Picture a patch of protein surface where grease and charge sit side by side. I60, A63, L67 and I86 offer hydrophobic ground, lysines K62 and K66 lie beside it, and the acids D70, D82 and E89 are spread around it. A binder must cover the first group without leaving the charged ones unanswered. The target is 7,8-dihydroneopterin aldolase, an enzyme of folate biosynthesis, and the binder is a nanobody, a single antibody domain that reads its target mainly through three loops, CDR1 to CDR3.

Target sequence: MNFNLATIKIKNLRLRTYIGINEDEIKNKQDVVVNVKIDYDAEKATNTDDMSDALNYKTITKAIIKLVEDNRFSLLEKLTADVLSIAAEHSSVRYAEVEVDKPHALRFSDSVSLTLSCNKTG
Starting nanobody: QVQLVESGGGLVQAGDSLRLSCAASGLTFSSYAMGWFRQAPGREREFVASILWSGVPLYGTDSVKGRFAISRDNAKNTMYLQMNSLKPEDTAVYYCAAGRILLEDNEADYWGQGTQVTVSS

Folding the sequences together gives this model.
């Protein structure tokens, strides 16, 4: 029996950071919402039931929190790319996708978001 | 076969700077997260900083953040830790590590031998 890739999602991770170039954005933290999707090869973990063989989503989440909350960002592109780098770090990852929302960035919408993704060949 | 060799440690006075280097061999350097951990006598080894293959840095406690800067040069297979405004509490053996994201020592696949940093008051 062959298995497809496994998918882990980190859903609606709500963080606060500096994001933007306007005076108010430089002086004040904003809420951001991070969504992560990771497709990875889980064949070993599904056979061994060993945590060391599984993708460690707790470590990934802790790293994202530290990156986002401990830094300042001018561009949503940079913030999103840095989060994507964390999500795609492990060698078992085959595809990763990160969406970052700025709630209330536009007057008549719920949010503006940016999504970046990457494929890993190996 | 993998080797991580630290250098740049020594005895300095509070307020001084040091730059640690970690030269790596026997691995595909650009594929690893690299990091620094430190251990003072009688204390557990603690996370100092790590840097992902992409160049994204992660730092430990607030007392390290803002004073230390981690960097890597993939062409030279070398990672660096610039330590500024050193304090006596920074006295420790500093270990280079390679592995995953490296926020905790159990995420390291390989370790260096360590280099002593001593900061006198």
């Amino acid at each position: 029996m062959n298995f497809n890739l496994a998918t882990i999602k980190i859903k609606n991770l709500r963080l606060r950071t500096y994001i933007g170039i306007n005076e108010d954005e430089i002086k004040n933290k904003q809420d951001v919402v991070v969504n992560v999707k990771i497709d990875y090869d889980a064949e070993k973990a599904t056979n061994t039931d060993d945590m060391s063989d599984a993708l460690n989503y707790k470590t990934i989440t802790k790293a994202i929190i530290k990156l986002v909350e401990d830094n300042r960002f001018s561009l949503l592109e940079k913030l999103t790319a840095d989060v994507l780098s964390i999500a795609a770090e492990h060698s078992s990852v085959r595809y990763a996708e990160v969406e970052v929302d700025k709630p209330h960035a536009l007057r008549f919408s719920d949010s503006v978001s940016l999504t970046l993704s990457c494929n890993k060949t190996g | 076969q993998v080797q991580l060799v630290e250098s740049g440690g020594g005895l300095v006075q509070a307020g001084d700077s040091l730059r640690l280097s970690c030269a790596a061999s026997g691995l595909t350097f650009s594929s690893y997260a690299m990091g620094w951990f430190r251990q003072a006598p009688g204390r557990e080894r603690e996370f100092v900083a790590s840097i992902l293959w992409s160049g994204v840095p992660l730092y430990g406690t607030d007392s390290v953040k803002g004073r230390f800067a981690i960097s890597r040069d993939n062409a030279k297979n070398t990672m660096y830790l610039q330590m500024n405004s050193l304090k006596p509490e920074d006295t420790a053996v500093y270990y280079c590590a390679a592995g995953r994201i490296l926020l905790e020592d159990n995420e390291a696949d390989y370790w260096g031998q360590g280099t002593q940093v001593t900061v006198s008051s």

Residues are numbered sequentially along each chain, not by an antibody scheme. No assay was run: the structures and the effects on binding alike were computed by models.

In the starting model, CDR2 and CDR3 did most of the work. From CDR2, L52 lay against target I86 and E89, V56 against D82 and L58 against L67. From CDR3, I101 and L103 covered the hydrophobic ground around I60 and A63, while E104 formed a salt bridge with K62. Each design below altered the template, meaning the best design so far.

The first design carried R100->Q in CDR3. R100 had rested against target H90. The substitution was predicted to boost affinity for the target, so Q100 entered the template. Q100 stayed against H90, and its side chain added a hydrogen bond to the backbone of S91. A plausible reason is that a neutral amide could pair with that backbone without bringing a full positive charge.

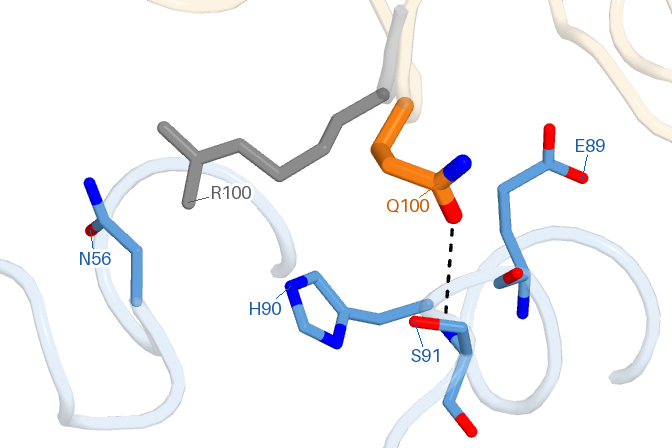
R100->Q with target residues N56, E89, H90 and S91; the old side chain is gray, the new one orange and the target's residues blue. Throughout, dashed lines are the polar contacts of just the one model drawn; the text goes by what most predictions agree on, which may be fewer bonds.

Next came L52->W in CDR2, where L52 packed on I86 and E89. Modelled standing against the template: it underperformed, and L52 stayed. W52 kept both neighbors and even added A63, so the contacts alone don't explain the loss. Perhaps the large indole was simply too bulky for the space.

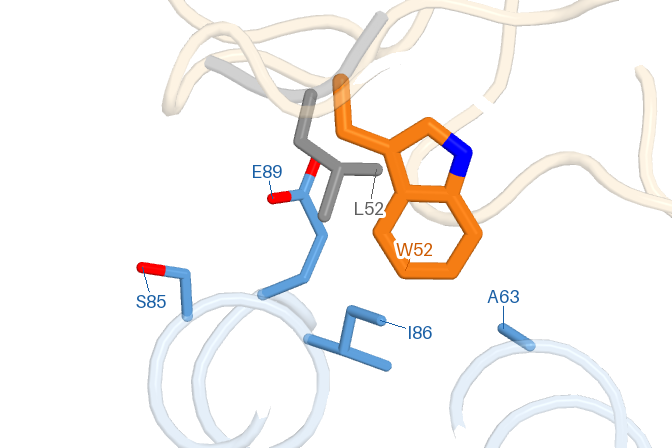
L52->W with target residues A63, S85, I86 and E89.

The third design took I101->T in CDR3. I101 had packed on T59, I60 and E89. Predicted outcome: loss of affinity, and I101 was kept. T101 made only glancing contact with T59, E89 and H90, and the packing on I60 was gone. Threonine is smaller and more polar than isoleucine, which probably left the hydrophobic ground poorly covered.

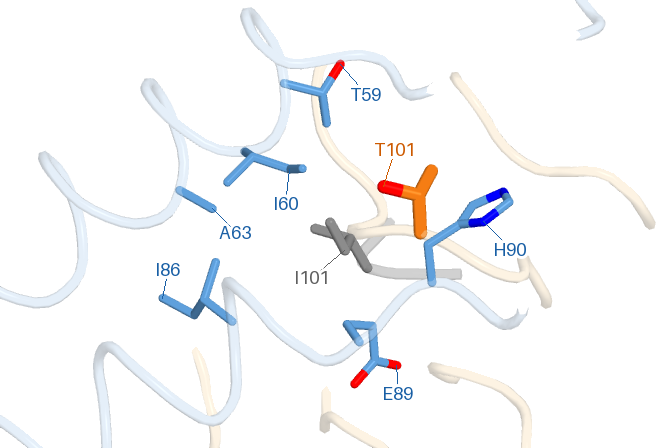
I101->T with target residues T59, I60, A63, I86, E89 and H90.

Two substitutions then arrived together: S31->R in CDR1 and W53->Y in CDR2. S31 had no steady contact with the target, while W53 packed on E89 and hydrogen-bonded to it. The pair was predicted to boost affinity, and both changes were carried forward. R31 still found no steady partner. Y53 packed on E89, bonded to it through its own backbone, and used its side chain to reach K120 and the backbone of A88. The phenol's extra polar contacts may have helped, but the two changes were never separated.

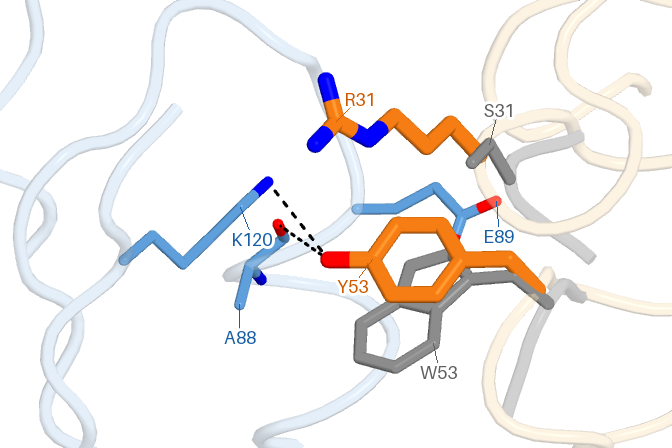
S31->R and W53->Y with target residues A88, E89 and K120.

The following design combined A33->L in CDR1 with Y53->F in CDR2. A33 only grazed E89; Y53 had the contacts just described. Against the template, the model had this pair underperforming by a wide margin, and neither change was kept. It could not place either new residue with confidence, so there are no contacts to interpret. Phenylalanine lacks tyrosine's hydroxyl and leucine is bulkier than alanine, and either difference could have hurt.

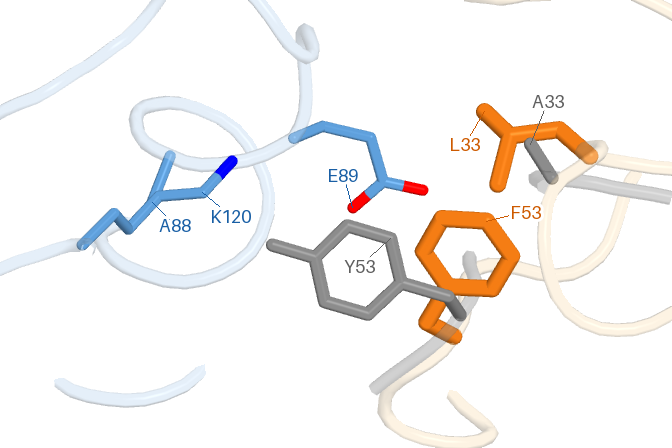
A33->L and Y53->F with target residues A88, E89 and K120.

L52->W was then tried again, now in a template carrying Q100, R31 and Y53. Here L52 packed on S85, I86 and E89. Predicted outcome: loss of affinity once more, and L52 remained. W52 again gained A63, but Y53 lost its bond to the backbone of A88 and I101 its packing on I60. The same result in two templates strengthens the suspicion that tryptophan is too large here.

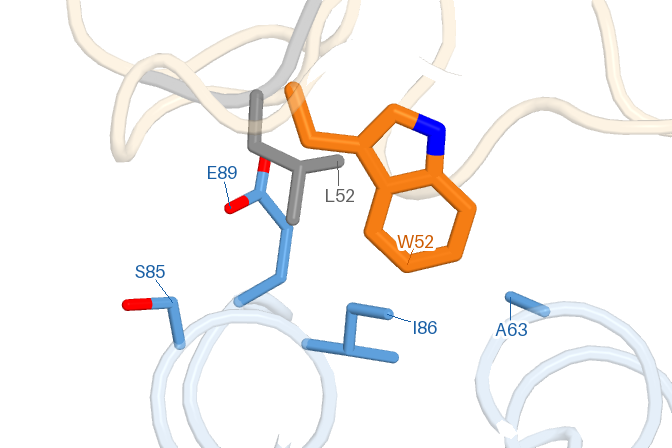
L52->W in the later template, with target residues A63, S85, I86 and E89.

S54->Y tested the neighboring CDR2 position, where S54 hydrogen-bonded to S85. The mutation was predicted to compromise affinity, and S54 stayed. Y54 packed on S85 and A88, but the bond to S85 disappeared, as did Y53's bond to the backbone of A88. A big aromatic ring had replaced a small polar group, and it probably crowded its surroundings.

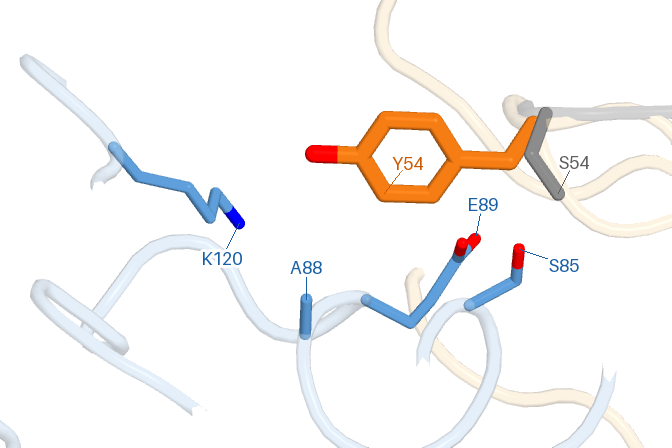
S54->Y with target residues S85, A88, E89 and K120.

E107->D was a subtler probe in CDR3, shortening the side chain but keeping its charge. E107 had hydrogen-bonded to T59 and packed on it. Computed standing against the template: it matched, with no real change, so E107 was retained. D107 made no steady contact with the target, presumably because its side chain is shorter. The contact with T59 therefore seems to have been worth little in the prediction. A visible hydrogen bond is not always a valuable one.

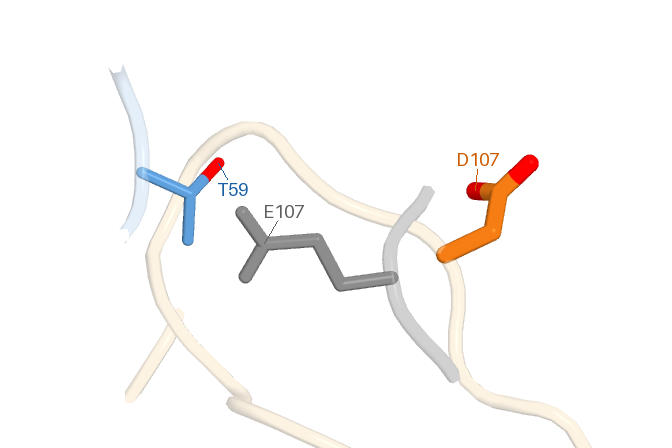
E107->D with target residue T59.

Position 53 came back with Y53->S. The tyrosine packed on E89, bonded to it through its backbone, and reached K120 and the backbone of A88 through its side chain. Predicted outcome: gain of affinity, and S53 joined the template. The serine gave up A88 and K120 but kept the backbone bond to E89 and added one from its side chain. A small polar group apparently suited this acid better than a large ring, even with fewer contacts in total.

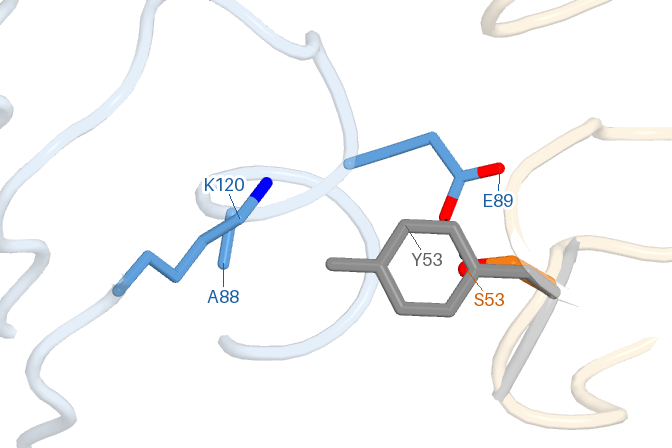
Y53->S with target residues A88, E89 and K120.

A33->N went back to CDR1. In this template, the backbone of A33 hydrogen-bonded to E89. The mutation was predicted to compromise affinity severely, and A33 was kept. N33 merely grazed E89. Elsewhere, L52 lost its packing on S85, S54 its bond to S85, and K65 its bond to the backbone of D70. The larger, polar side chain may have disturbed a tightly fitted spot.

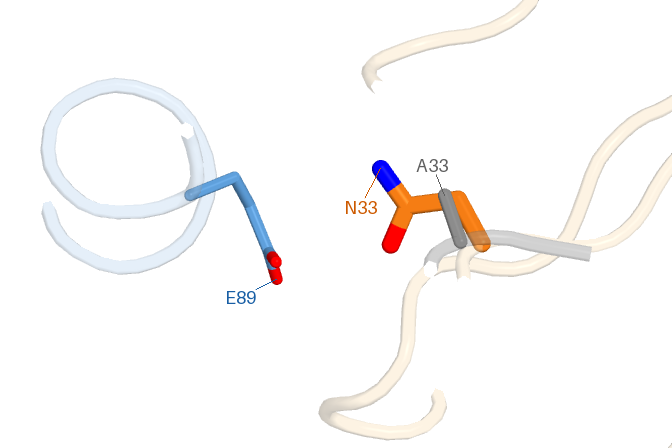
A33->N with target residue E89.

S53->N and L58->Y came next as a CDR2 pair. S53 bonded to E89 through both backbone and side chain, and L58 packed on L67. Modelled against the template, the pair underperformed badly, and both were dropped. On paper the new residues looked busy: N53 kept both bonds and packed on E89, while Y58 packed on A63, K66 and L67 and bonded to the backbone of A63. Yet A33 lost its backbone bond to E89, and L52 and S54 both let go of S85. Added bulk may have shifted the loop, though the pair doesn't show which residue was to blame.

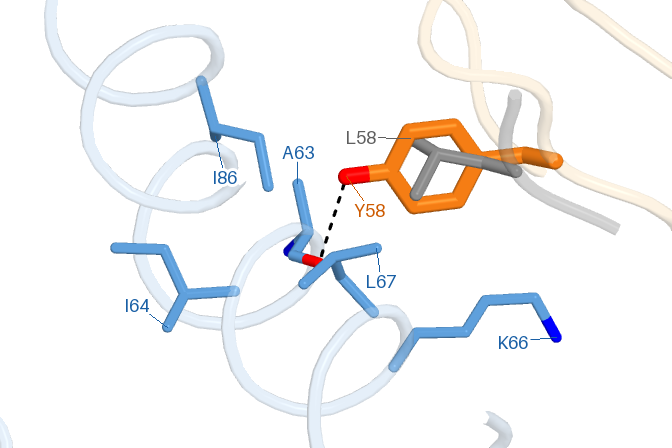
L58->Y, from the design that also carried S53->N, with target residues A63, I64, K66, L67 and I86.

L52->F offered a gentler aromatic than tryptophan at a position where leucine packed on S85, I86 and E89. Predicted outcome: no change in affinity, so L52 stayed. F52 held I86 and E89 but not S85, and S54 lost its bond to S85 as well. The ring is hydrophobic like leucine and smaller than indole, which may be why it was tolerated. Notice, too, that losing S85 need not be costly by itself.

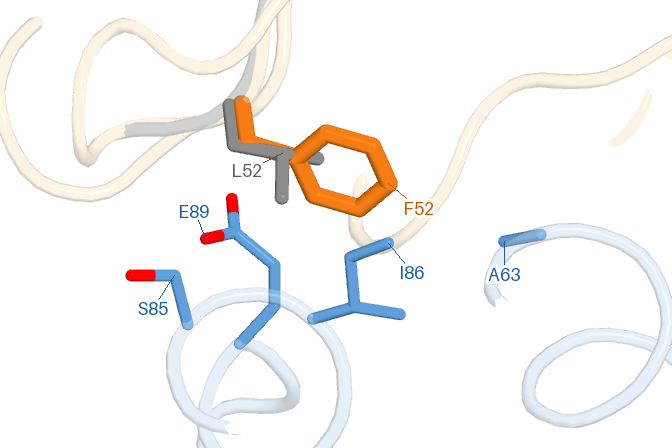
L52->F with target residues A63, S85, I86 and E89.

P57->Y changed a CDR2 residue that made only slight contact with L67. It was predicted to compromise affinity, and P57 remained. Y57 touched L67 no more firmly, while L52 and S54 lost their contacts with S85. Since L52->F lost those same contacts at no predicted cost, they don't explain this result.

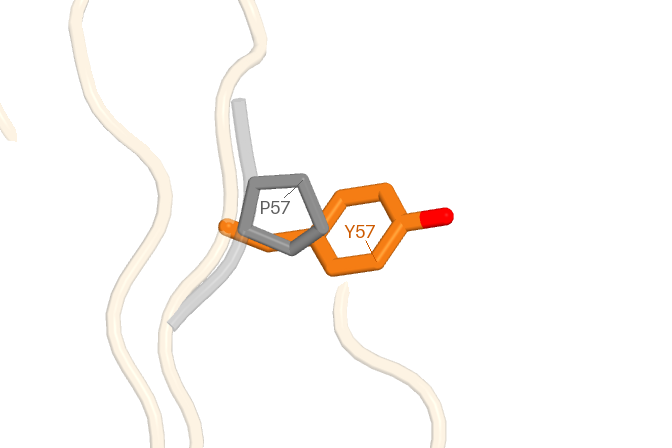
P57->Y, with no target residue close enough to be drawn.

R31->Y and V56->K were then combined. R31 had no steady contact, and V56 packed on D82. Predicted standing against the template: far behind it, so neither was adopted. Y31 also found no steady partner. K56 gained a salt bridge with D82 and packed on L67, but it sat near K78, another positive charge. That repulsion may have offset the salt bridge, though the role of Y31 remains open.

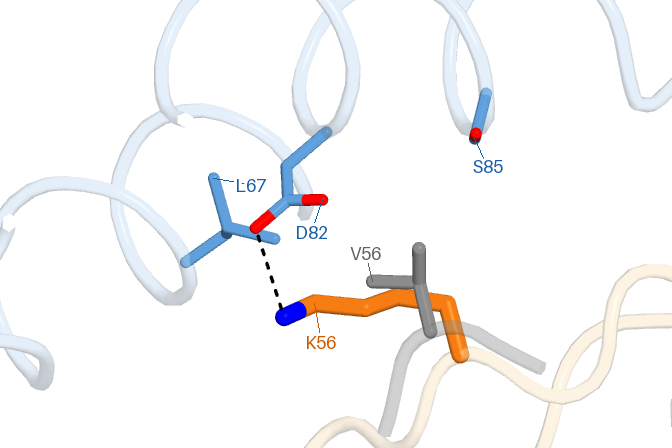
V56->K, from the design that also carried R31->Y, with target residues L67, D82 and S85.

Y59->K addressed the far end of CDR2, where the backbone of Y59 bonded to K66. Predicted outcome: gain of affinity, and K59 entered the template. The backbone bond survived, and the lysine side chain added a hydrogen bond to N71. That polar contact probably outweighed what was lost nearby, namely L58's packing on L67 and K65's bond to the backbone of D70.

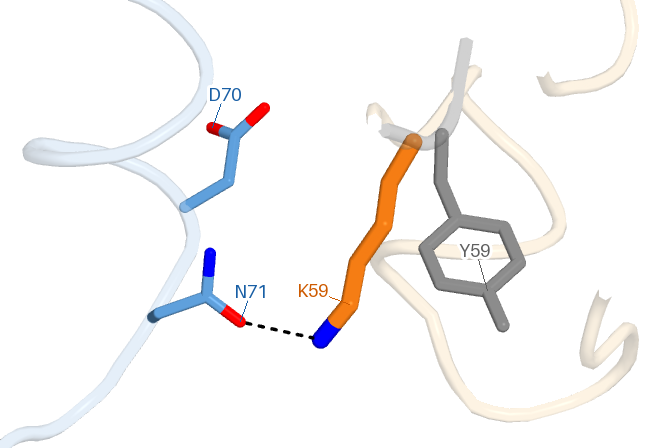
Y59->K with target residues D70 and N71.

The last design paired V56->R in CDR2 with L103->H in CDR3. V56 packed on D82, and L103 on K62, A63 and K66. The double substitution was predicted to compromise affinity heavily, and the template stood. Neither new residue could be placed with confidence. One possible factor is that both changes swapped a hydrophobic side chain for a more polar one, but the pair cannot be split.

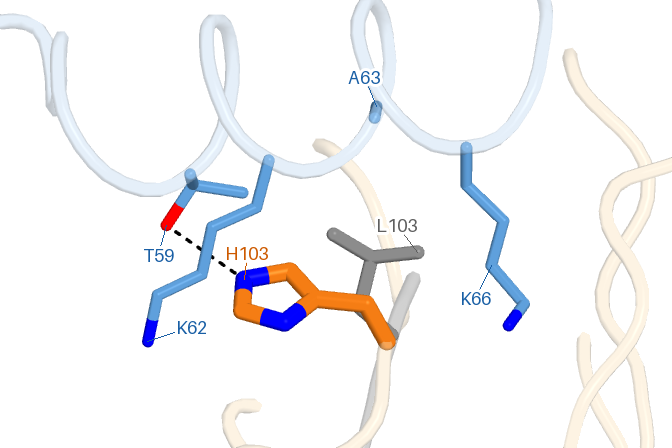
L103->H, from the design that also carried V56->R, with target residues T59, K62, A63 and K66.

The best design overall was therefore the template after Y59->K, carrying R31, S53, K59 and Q100. Its predicted gain over the starting nanobody was large, and its modelled interface was confident.

Best design: QVQLVESGGGLVQAGDSLRLSCAASGLTFSRYAMGWFRQAPGREREFVASILSSGVPLKGTDSVKGRFAISRDNAKNTMYLQMNSLKPEDTAVYYCAAGQILLEDNEADYWGQGTQVTVSS

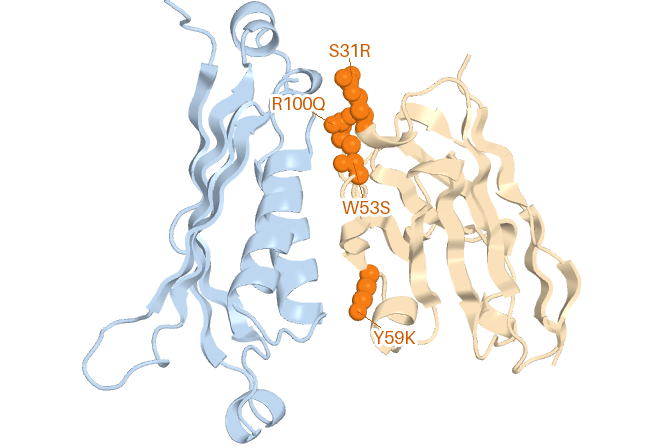
The whole final complex, with the target pale blue, the binder pale orange and the side chains that differ from the start shown as orange spheres.

What does this target want from a binder? The predictions favor a hydrophobic core with small or polar groups fitted around it. At 101, isoleucine covers T59, I60 and E89, and threonine falls short. At 52, a mid-sized hydrophobic residue serves: leucine and phenylalanine came out level, while tryptophan lost twice. L103 packs on K62, A63 and K66 and is best left alone, although its only replacement was tested alongside another change.

Around that core, position 53 favors serine, small and polar, facing E89. Position 54 favors serine over tyrosine, and 33 favors alanine over asparagine. K59 reaches N71, and Q100 serves H90 and S91. Acids at 104 and 105 form salt bridges with K66 and K62 in the final model, a sensible match of charge that no substitution tested. Position 107 tolerates either acid.

The main things to avoid are bulky aromatics at 54 and 57 and tryptophan at 52. Positive charge at 56 is suspect, as is tyrosine at 58, but both were seen only in pairs. The value of R31 is likewise unresolved. Above all, don't judge a substitution by counting its new contacts: several designs here gained some and were still predicted to bind less well.